Engineer: The target is a PTS EIIB type-3 domain-containing protein from Lacticaseibacillus.

Target sequence: MVQKLILLVCSAGMSTSLLVSRMTDAASDAGVDAQVVAIGSADVNAELATVTPAVIMVAPQVSYLATQLRAKLDVPVAVMDTHDYATLAGPRLLQSALDAIQRASAHA

Starting nanobody binder: DVQLQASGGGSVQAGGSLRLSCVASQNIDSFVYIGWYRQVPGSQRERVALIYNGKAIYAGSVEGRFTISRDNAKNSIYLQMNNLKPEDSAVYYCRALYNGIYWGQGTQVTVSS

Here is the predicted structure of the unmutated complex.
Amino acid sequence: MVQKLILLVCSAGMSTSLLVSRMTDAASDAGVDAQVVAIGSADVNAELATVTPAVIMVAPQVSYLATQLRAKLDVPVAVMDTHDYATLAGPRLLQSALDAIQRASAHA
Amino acid sequence: DVQLQASGGGSVQAGGSLRLSCVASQNIDSFVYIGWYRQVPGSQRERVALIYNGKAIYAGSVEGRFTISRDNAKNSIYLQMNNLKPEDSAVYYCRALYNGIYWGQGTQVTVSS
Repeated sequence: MVQKLILLVCSAGMSTSLLVSRMTDAASDAGVDAQVVAIGSADVNAELATVTPAVIMVAPQVSYLATQLRAKLDVPVAVMDTHDYATLAGPRLLQSALDAIQRASAHA
Repeated sequence: DVQLQASGGGSVQAGGSLRLSCVASQNIDSFVYIGWYRQVPGSQRERVALIYNGKAIYAGSVEGRFTISRDNAKNSIYLQMNNLKPEDSAVYYCRALYNGIYWGQGTQVTVSS
């Protein structure tokens, strides 16, 4: 019914569109029905008032937001691995997002 | 890479109607959501109506008076605004969530009493 929304909370930078593209390609290649969206930290609260992501993936540069978001939300929140984020490792970041979703389902 | 073009604003007396249009540069079905926000000077932009997962979502202040609709063949959405009130006066923006956030140009709606 509903496609899984993977919401990336990124620091400012040009690389976010390429990361989104690589994660999207990895999802398509793996037959995973997910949509990947990147937003900046300033937009997080406004977007969460509208959408309910399956997982929030936070850039390591703004990792303090992960603690804040976990304290107020039931949605799984993970911090993207520094090396994977820096190298735009789409398949690895996609798998990290899916693992976070699975862990939340197992404990809910 | 997503472009949104809003139009249809204008001036009407209270009780009147207007229809806003927004044309997207790609299929409406590709967006997580698409819809309308509005801004009164000095305030933050606020949600008015969105199409999210095929369902219309409305702000409480406009429910029953405004109707959002889409025409996928034209990559367009519409906002039919009926029984307009002076408090509906604002700049209206088309907004989409896709791989990021995208805004259209604003279109002014002015409702005089």

Structures and outcomes here are computed rather than measured, with each effect drawn from comparing predicted interfaces.

The first candidate changes the binder's CDR1 and CDR2 loops with Y33E/L50I. How does it fare?

Analyst: It is predicted to improve binding and becomes the parent, the design that further changes build on. Binder Y33 hydrogen-bonds to target E47 and rests against target E47, T50 and V51. E33 instead hydrogen-bonds to target T50, although it brings a negative charge near target E47. I50 lies against target T50 as leucine does, and binder framework residue R47 gains a hydrogen bond to the backbone of target A46. The new bonds may outweigh the repulsion, but neither change can be credited alone.

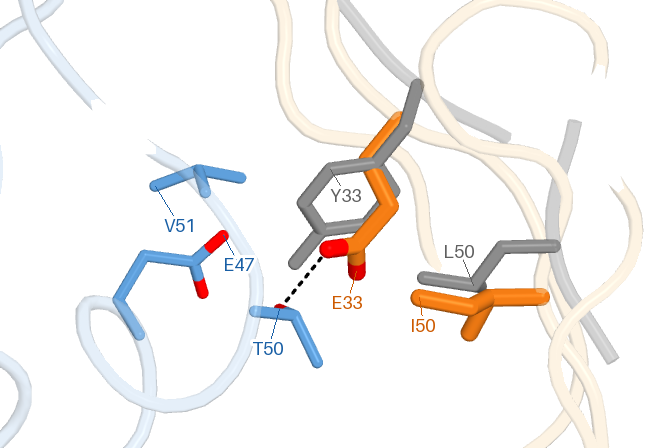
Y33E/L50I is shown beside target E47, T50 and V51, with old side chains gray, new ones orange and target residues blue. Throughout, dashed lines are the polar contacts of just the one model drawn; the text goes by what most predictions agree on, which may be fewer bonds.

Engineer: What about S30A/L97I, in CDR1 and CDR3?

Analyst: That is predicted to impair binding severely. In the parent, S30 hydrogen-bonds through its backbone to target Q35, and L97 sits against target V37 and E47. The candidate has no reliable placement on the target. Alanine could keep a backbone bond, so I suspect isoleucine's earlier branching fits poorly, though the pair leaves that open.

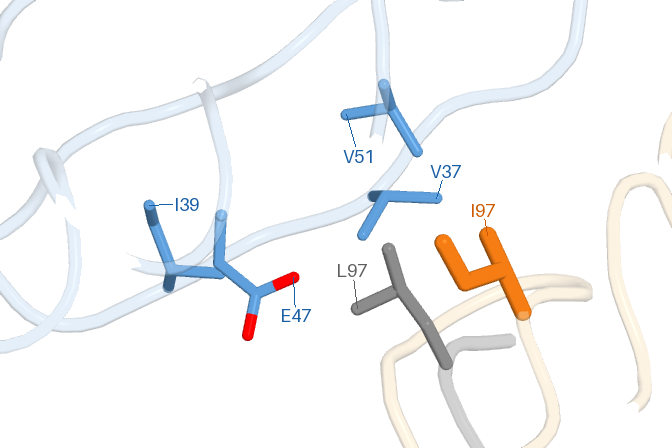
L97I is shown with target V37, I39, E47 and V51.

Engineer: And Y52L in CDR2 together with L97F?

Analyst: This pair is also predicted to impair binding greatly, leaving no dependable bound structure. Binder Y52 lies against target T50 and V51 and hydrogen-bonds to the backbone of target T52. Leucine lacks both its ring and its hydroxyl, while phenylalanine at 97 may crowd the surface around target V37. Either could be responsible.

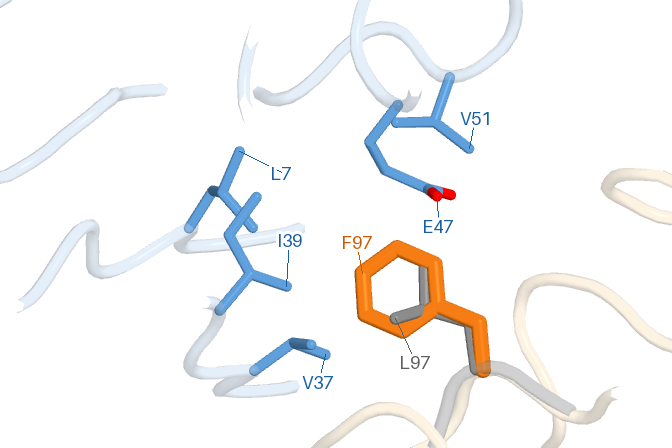
L97F is laid onto the parent's pose near target L7, V37, I39, E47 and V51.

Engineer: How does F31M/G100Q, in CDR1 and CDR3, compare?

Analyst: Predicted binding is about unchanged, so the parent stays. Neither residue at binder position 31 holds a consistent contact, and Q100 only grazes target V37 and A38, as glycine does. Elsewhere, binder R47 gains a hydrogen bond to target T50 while binder Y98 loses its backbone bond to target Q35, perhaps an even trade.

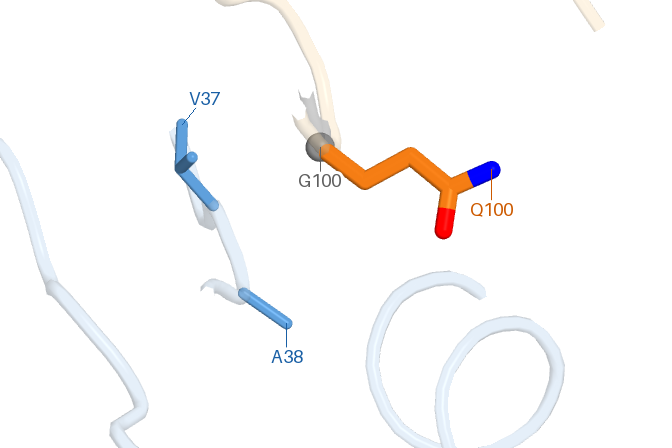
G100Q appears beside target V37 and A38.

Engineer: What does I50N/Y98G do, in CDR2 and CDR3?

Analyst: It is predicted to impair binding sharply, and the binder's position becomes uncertain. Asparagine puts a polar amide where I50 offers target T50 a nonpolar surface. The parent's Y98 bonds to target Q35 through its backbone, which glycine retains, but glycine may make the loop too flexible.

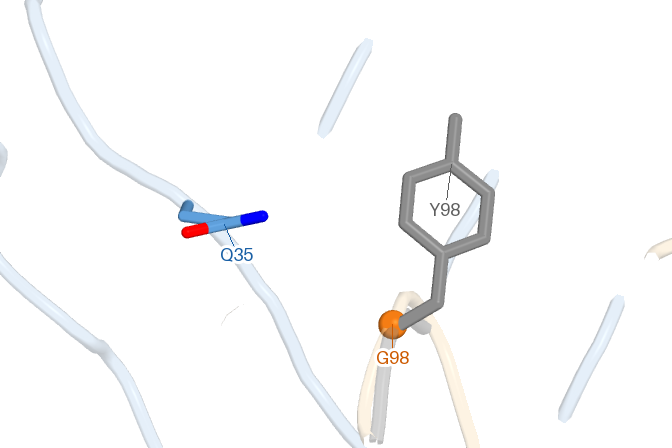
Y98G is drawn with target Q35.

Engineer: What about I57K alone, in CDR2?

Analyst: It is predicted to leave binding much the same and is not kept. I57 has no persistent contact, and lysine merely brushes target T50, suggesting a position at the rim. Binder Y98 again loses its backbone bond to target Q35, with little apparent cost.

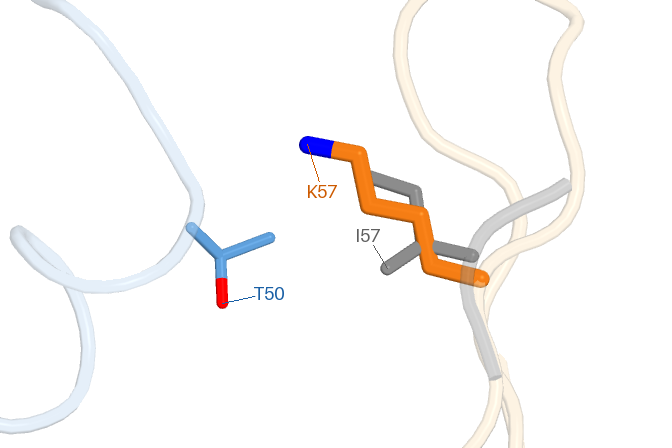
I57K is shown near target T50.

Engineer: And N99P, in CDR3?

Analyst: Proline is predicted to impair binding severely. The backbone of binder N99 hydrogen-bonds to the backbone of target A38, in a strand. Proline has no amide hydrogen to donate and restricts backbone shape, so it probably disrupts that pairing, although there is no trustworthy complex to inspect.

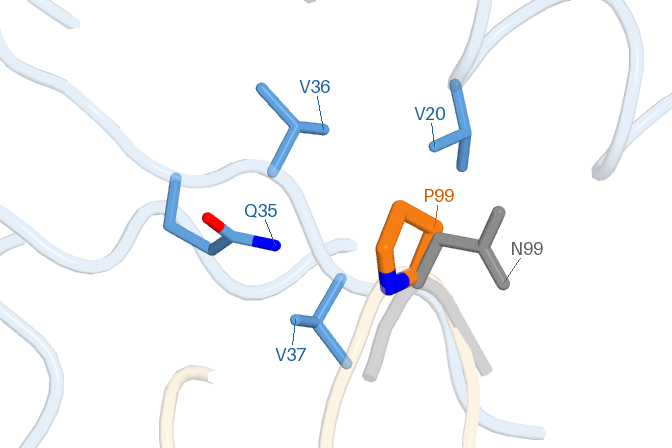
N99P appears with target V20, Q35, V36 and V37.

Engineer: Further along CDR3, what happens with I101Y?

Analyst: That change is predicted to impair binding greatly. I101 nestles against target I39 and D43, whereas the tyrosine candidate finds no convincing bound arrangement. A long, rigid aromatic side chain may not fit where the target's strand and helix meet.

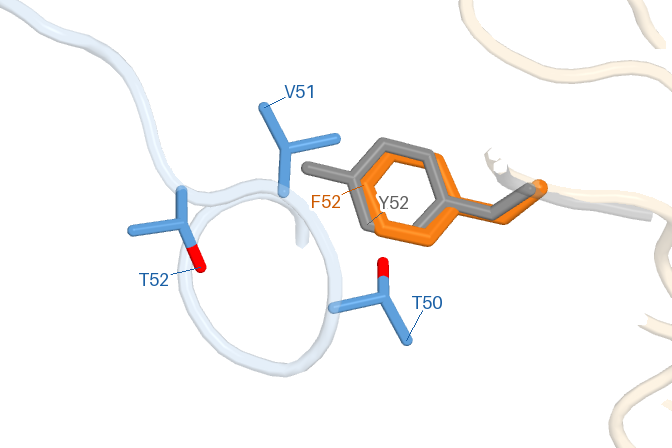
I101Y is drawn beside target I39, D43, A46 and E47.

Engineer: How about E33Q/Y52L, in CDR1 and CDR2?

Analyst: Together they are predicted to impair binding heavily, with no clear docking position. Glutamine would remove the repulsion between binder E33 and target E47 and could still hydrogen-bond to target T50. That makes Y52L the likelier culprit, as it gives up the ring against target V51 and the hydroxyl, but this is not isolated.

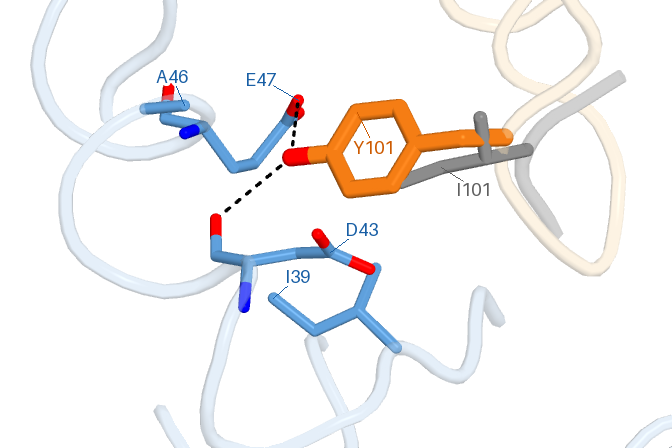
Analyst: The same two positions face neighbouring parts of the target's helix and the loop after it.



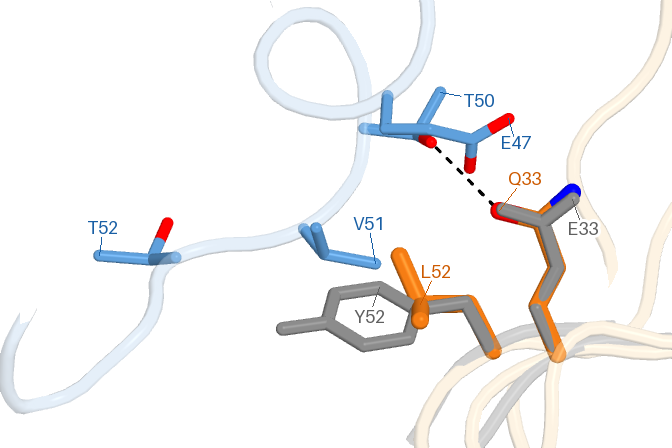
E33Q/Y52L is shown with target E47, T50, V51 and T52.

Engineer: Back in CDR3, what does N99T do?

Analyst: Threonine is predicted to improve binding, and this candidate becomes the parent. T99 keeps the backbone pairing with target A38 and adds contact with target V20. Its branched side chain suits an extended backbone, and its methyl group suits a nonpolar valine, which plausibly explains the gain. Binder Y98 loses its backbone bond to target Q35, so that bond appears dispensable.

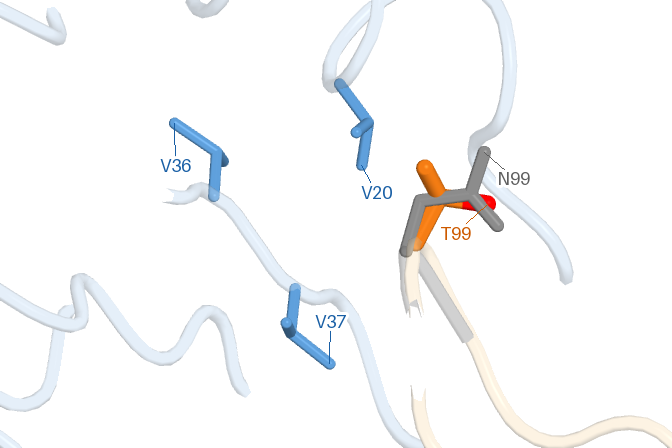
N99T appears beside target V20, V36 and V37.

Engineer: On that parent, what about Y52F/Y98K?

Analyst: The pair is predicted to impair binding severely, and its placement is unresolved. Phenylalanine keeps the ring but lacks the hydroxyl that presumably bonds to the backbone of target T52. Binder Y98 now only skims target Q35, V36 and V37, so its contacts explain little, though it could support the loop's shape.

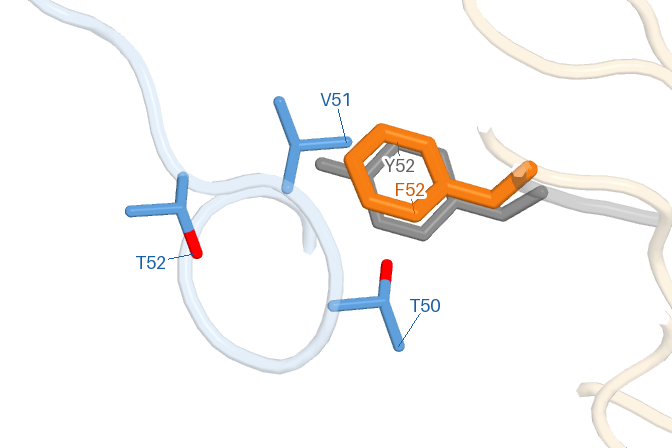
Y52F is drawn with target T50, V51 and T52.

Engineer: And Y52L/R95H, in CDR2 and CDR3?

Analyst: It is predicted to impair binding greatly, giving no credible complex. Binder R95 forms a salt bridge with target E47, which the shorter, mostly neutral histidine is unlikely to preserve. Y52L also removes the tyrosine that holds target T50, V51 and T52, so the blame cannot be divided.

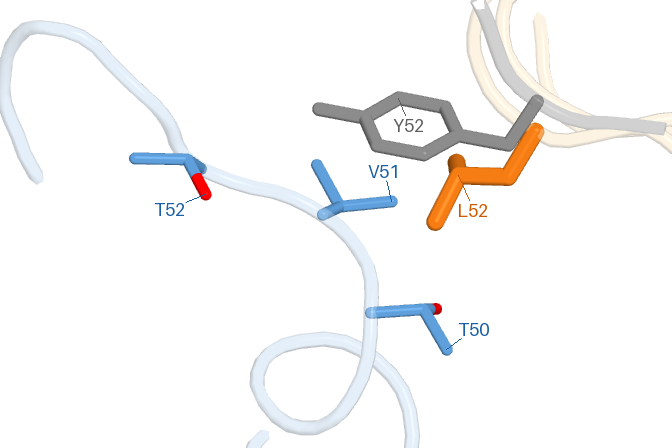
Y52L is laid onto the parent's pose beside target T50, V51 and T52.

Engineer: How does V32A/I101W fare, in CDR1 and CDR3?

Analyst: These changes are predicted to impair binding sharply, with no settled position on the target. Binder V32 fits against target L5, Q35 and V51, and alanine would cover less of that patch. Tryptophan may be too bulky beside target I39 and D43, consistent with I101Y.

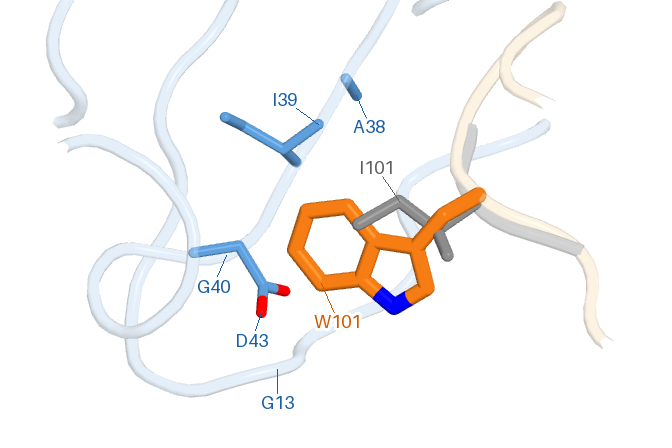
I101W is laid onto the parent's pose near target G13, A38, I39, G40 and D43.

Engineer: What about two asparagines, Y52N/I101N?

Analyst: They are predicted to impair binding, though less drastically. Binder N52 hydrogen-bonds to the backbone of target T50, and N101 to target D43. However, the close fit of the tyrosine and isoleucine is gone, and binder V32 loses contact with target Q35. The new polar bonds apparently do not repay that loss.

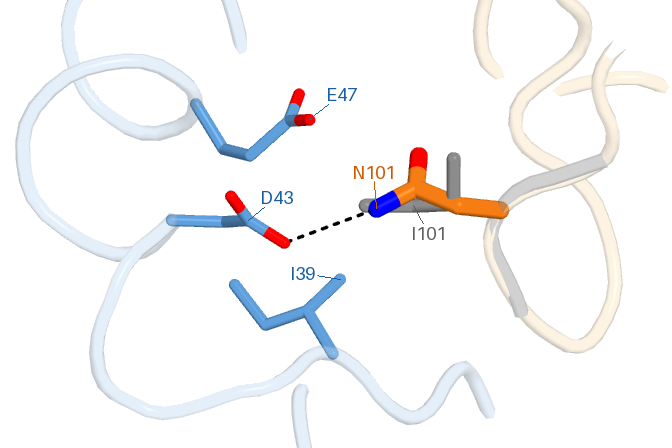
I101N is shown with target I39, D43 and E47.

Engineer: What does L97A do by itself?

Analyst: It is predicted to impair binding severely, and no reliable complex emerges. Alanine probably cannot reach target V37 and E47 as leucine does. Because this change comes alone, it is direct evidence that the predicted interface depends on the side chain of L97.

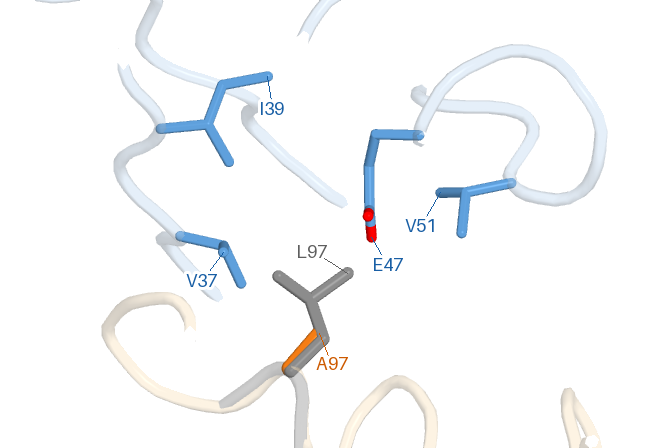
L97A appears with target V37, I39, E47 and V51.

Engineer: And I50R/G100P, in CDR2 and CDR3?

Analyst: This candidate is predicted to impair binding greatly and cannot be placed with confidence. Arginine puts a long, charged side chain where I50 meets target T50. G100 has only glancing contact with target V37 and A38, but proline there could distort the neighbouring backbone bond between binder T99 and target A38.

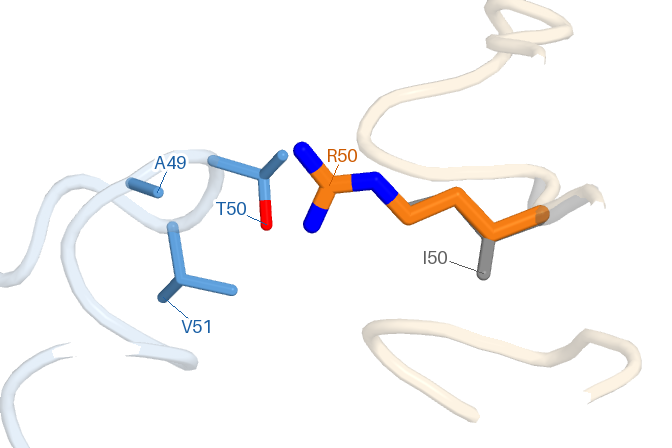
I50R is laid onto the parent's pose near target A49, T50 and V51.

Engineer: What about R95K/G100S, both in CDR3?

Analyst: The pair is predicted to improve binding and becomes the parent. K95 preserves the salt bridge with target E47, and S100 still only grazes target V37 and A38. Binder L97 gains contact with target V51 as binder V32 loses it, and binder I101 now reaches target E47. The loop may settle more snugly, but either change could be the cause.

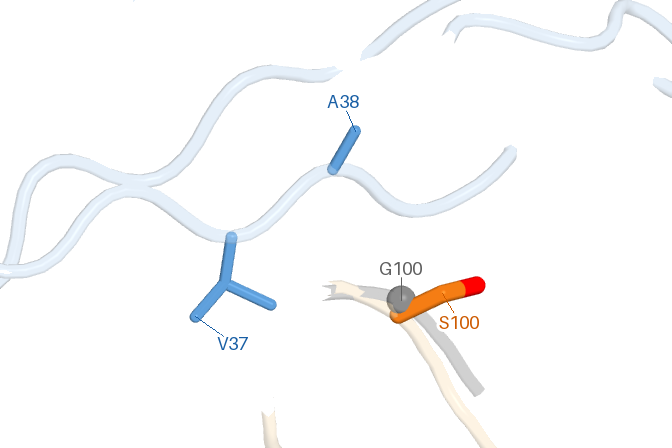
G100S is drawn beside target V37 and A38.

Engineer: Which design is best overall?

Analyst: The one carrying Y33E/L50I/R95K/N99T/G100S. Together these are predicted to improve binding greatly over the start, with a confidently modelled interface.

Its sequence is: DVQLQASGGGSVQAGGSLRLSCVASQNIDSFVEIGWYRQVPGSQRERVAIIYNGKAIYAGSVEGRFTISRDNAKNSIYLQMNNLKPEDSAVYYCKALYTSIYWGQGTQVTVSS

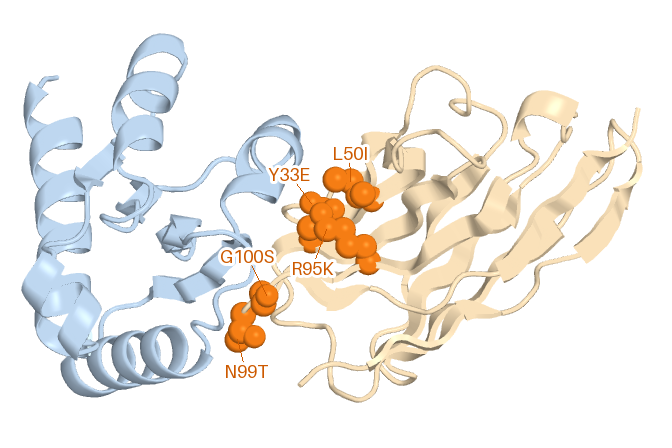
The whole final complex is shown with the target pale blue, the binder pale orange and side chains that differ from the start as orange spheres.

Engineer: So what does this target want from a binder?

Analyst: The predictions favor a CDR3 that pairs with the target's strand and covers nearby nonpolar residues. That means leucine at binder position 97 against target V37 and V51, threonine at 99 touching target V20 while its backbone bonds to target A38, and isoleucine at 101 against target I39, D43 and E47. A positive residue at 95 complements target E47.

Outside CDR3, they favor tyrosine at 52 for target V51 and the backbone of target T52. Every candidate replacing it fares worse, although each carries another change too. Binder V32 covers target L5 and Q35, the backbone of S30 bonds to target Q35, and binder I50 and R47 hold target T50. Binder E33 is accepted despite its like charge near target E47.

The predictions argue against proline at 99, shrinking L97 and a large aromatic at 101. Less directly, they disfavor proline at 100, reshaping 97, polar or charged residues at 50, and trading the close fit at 52 and 101 for small hydrogen-bonding side chains.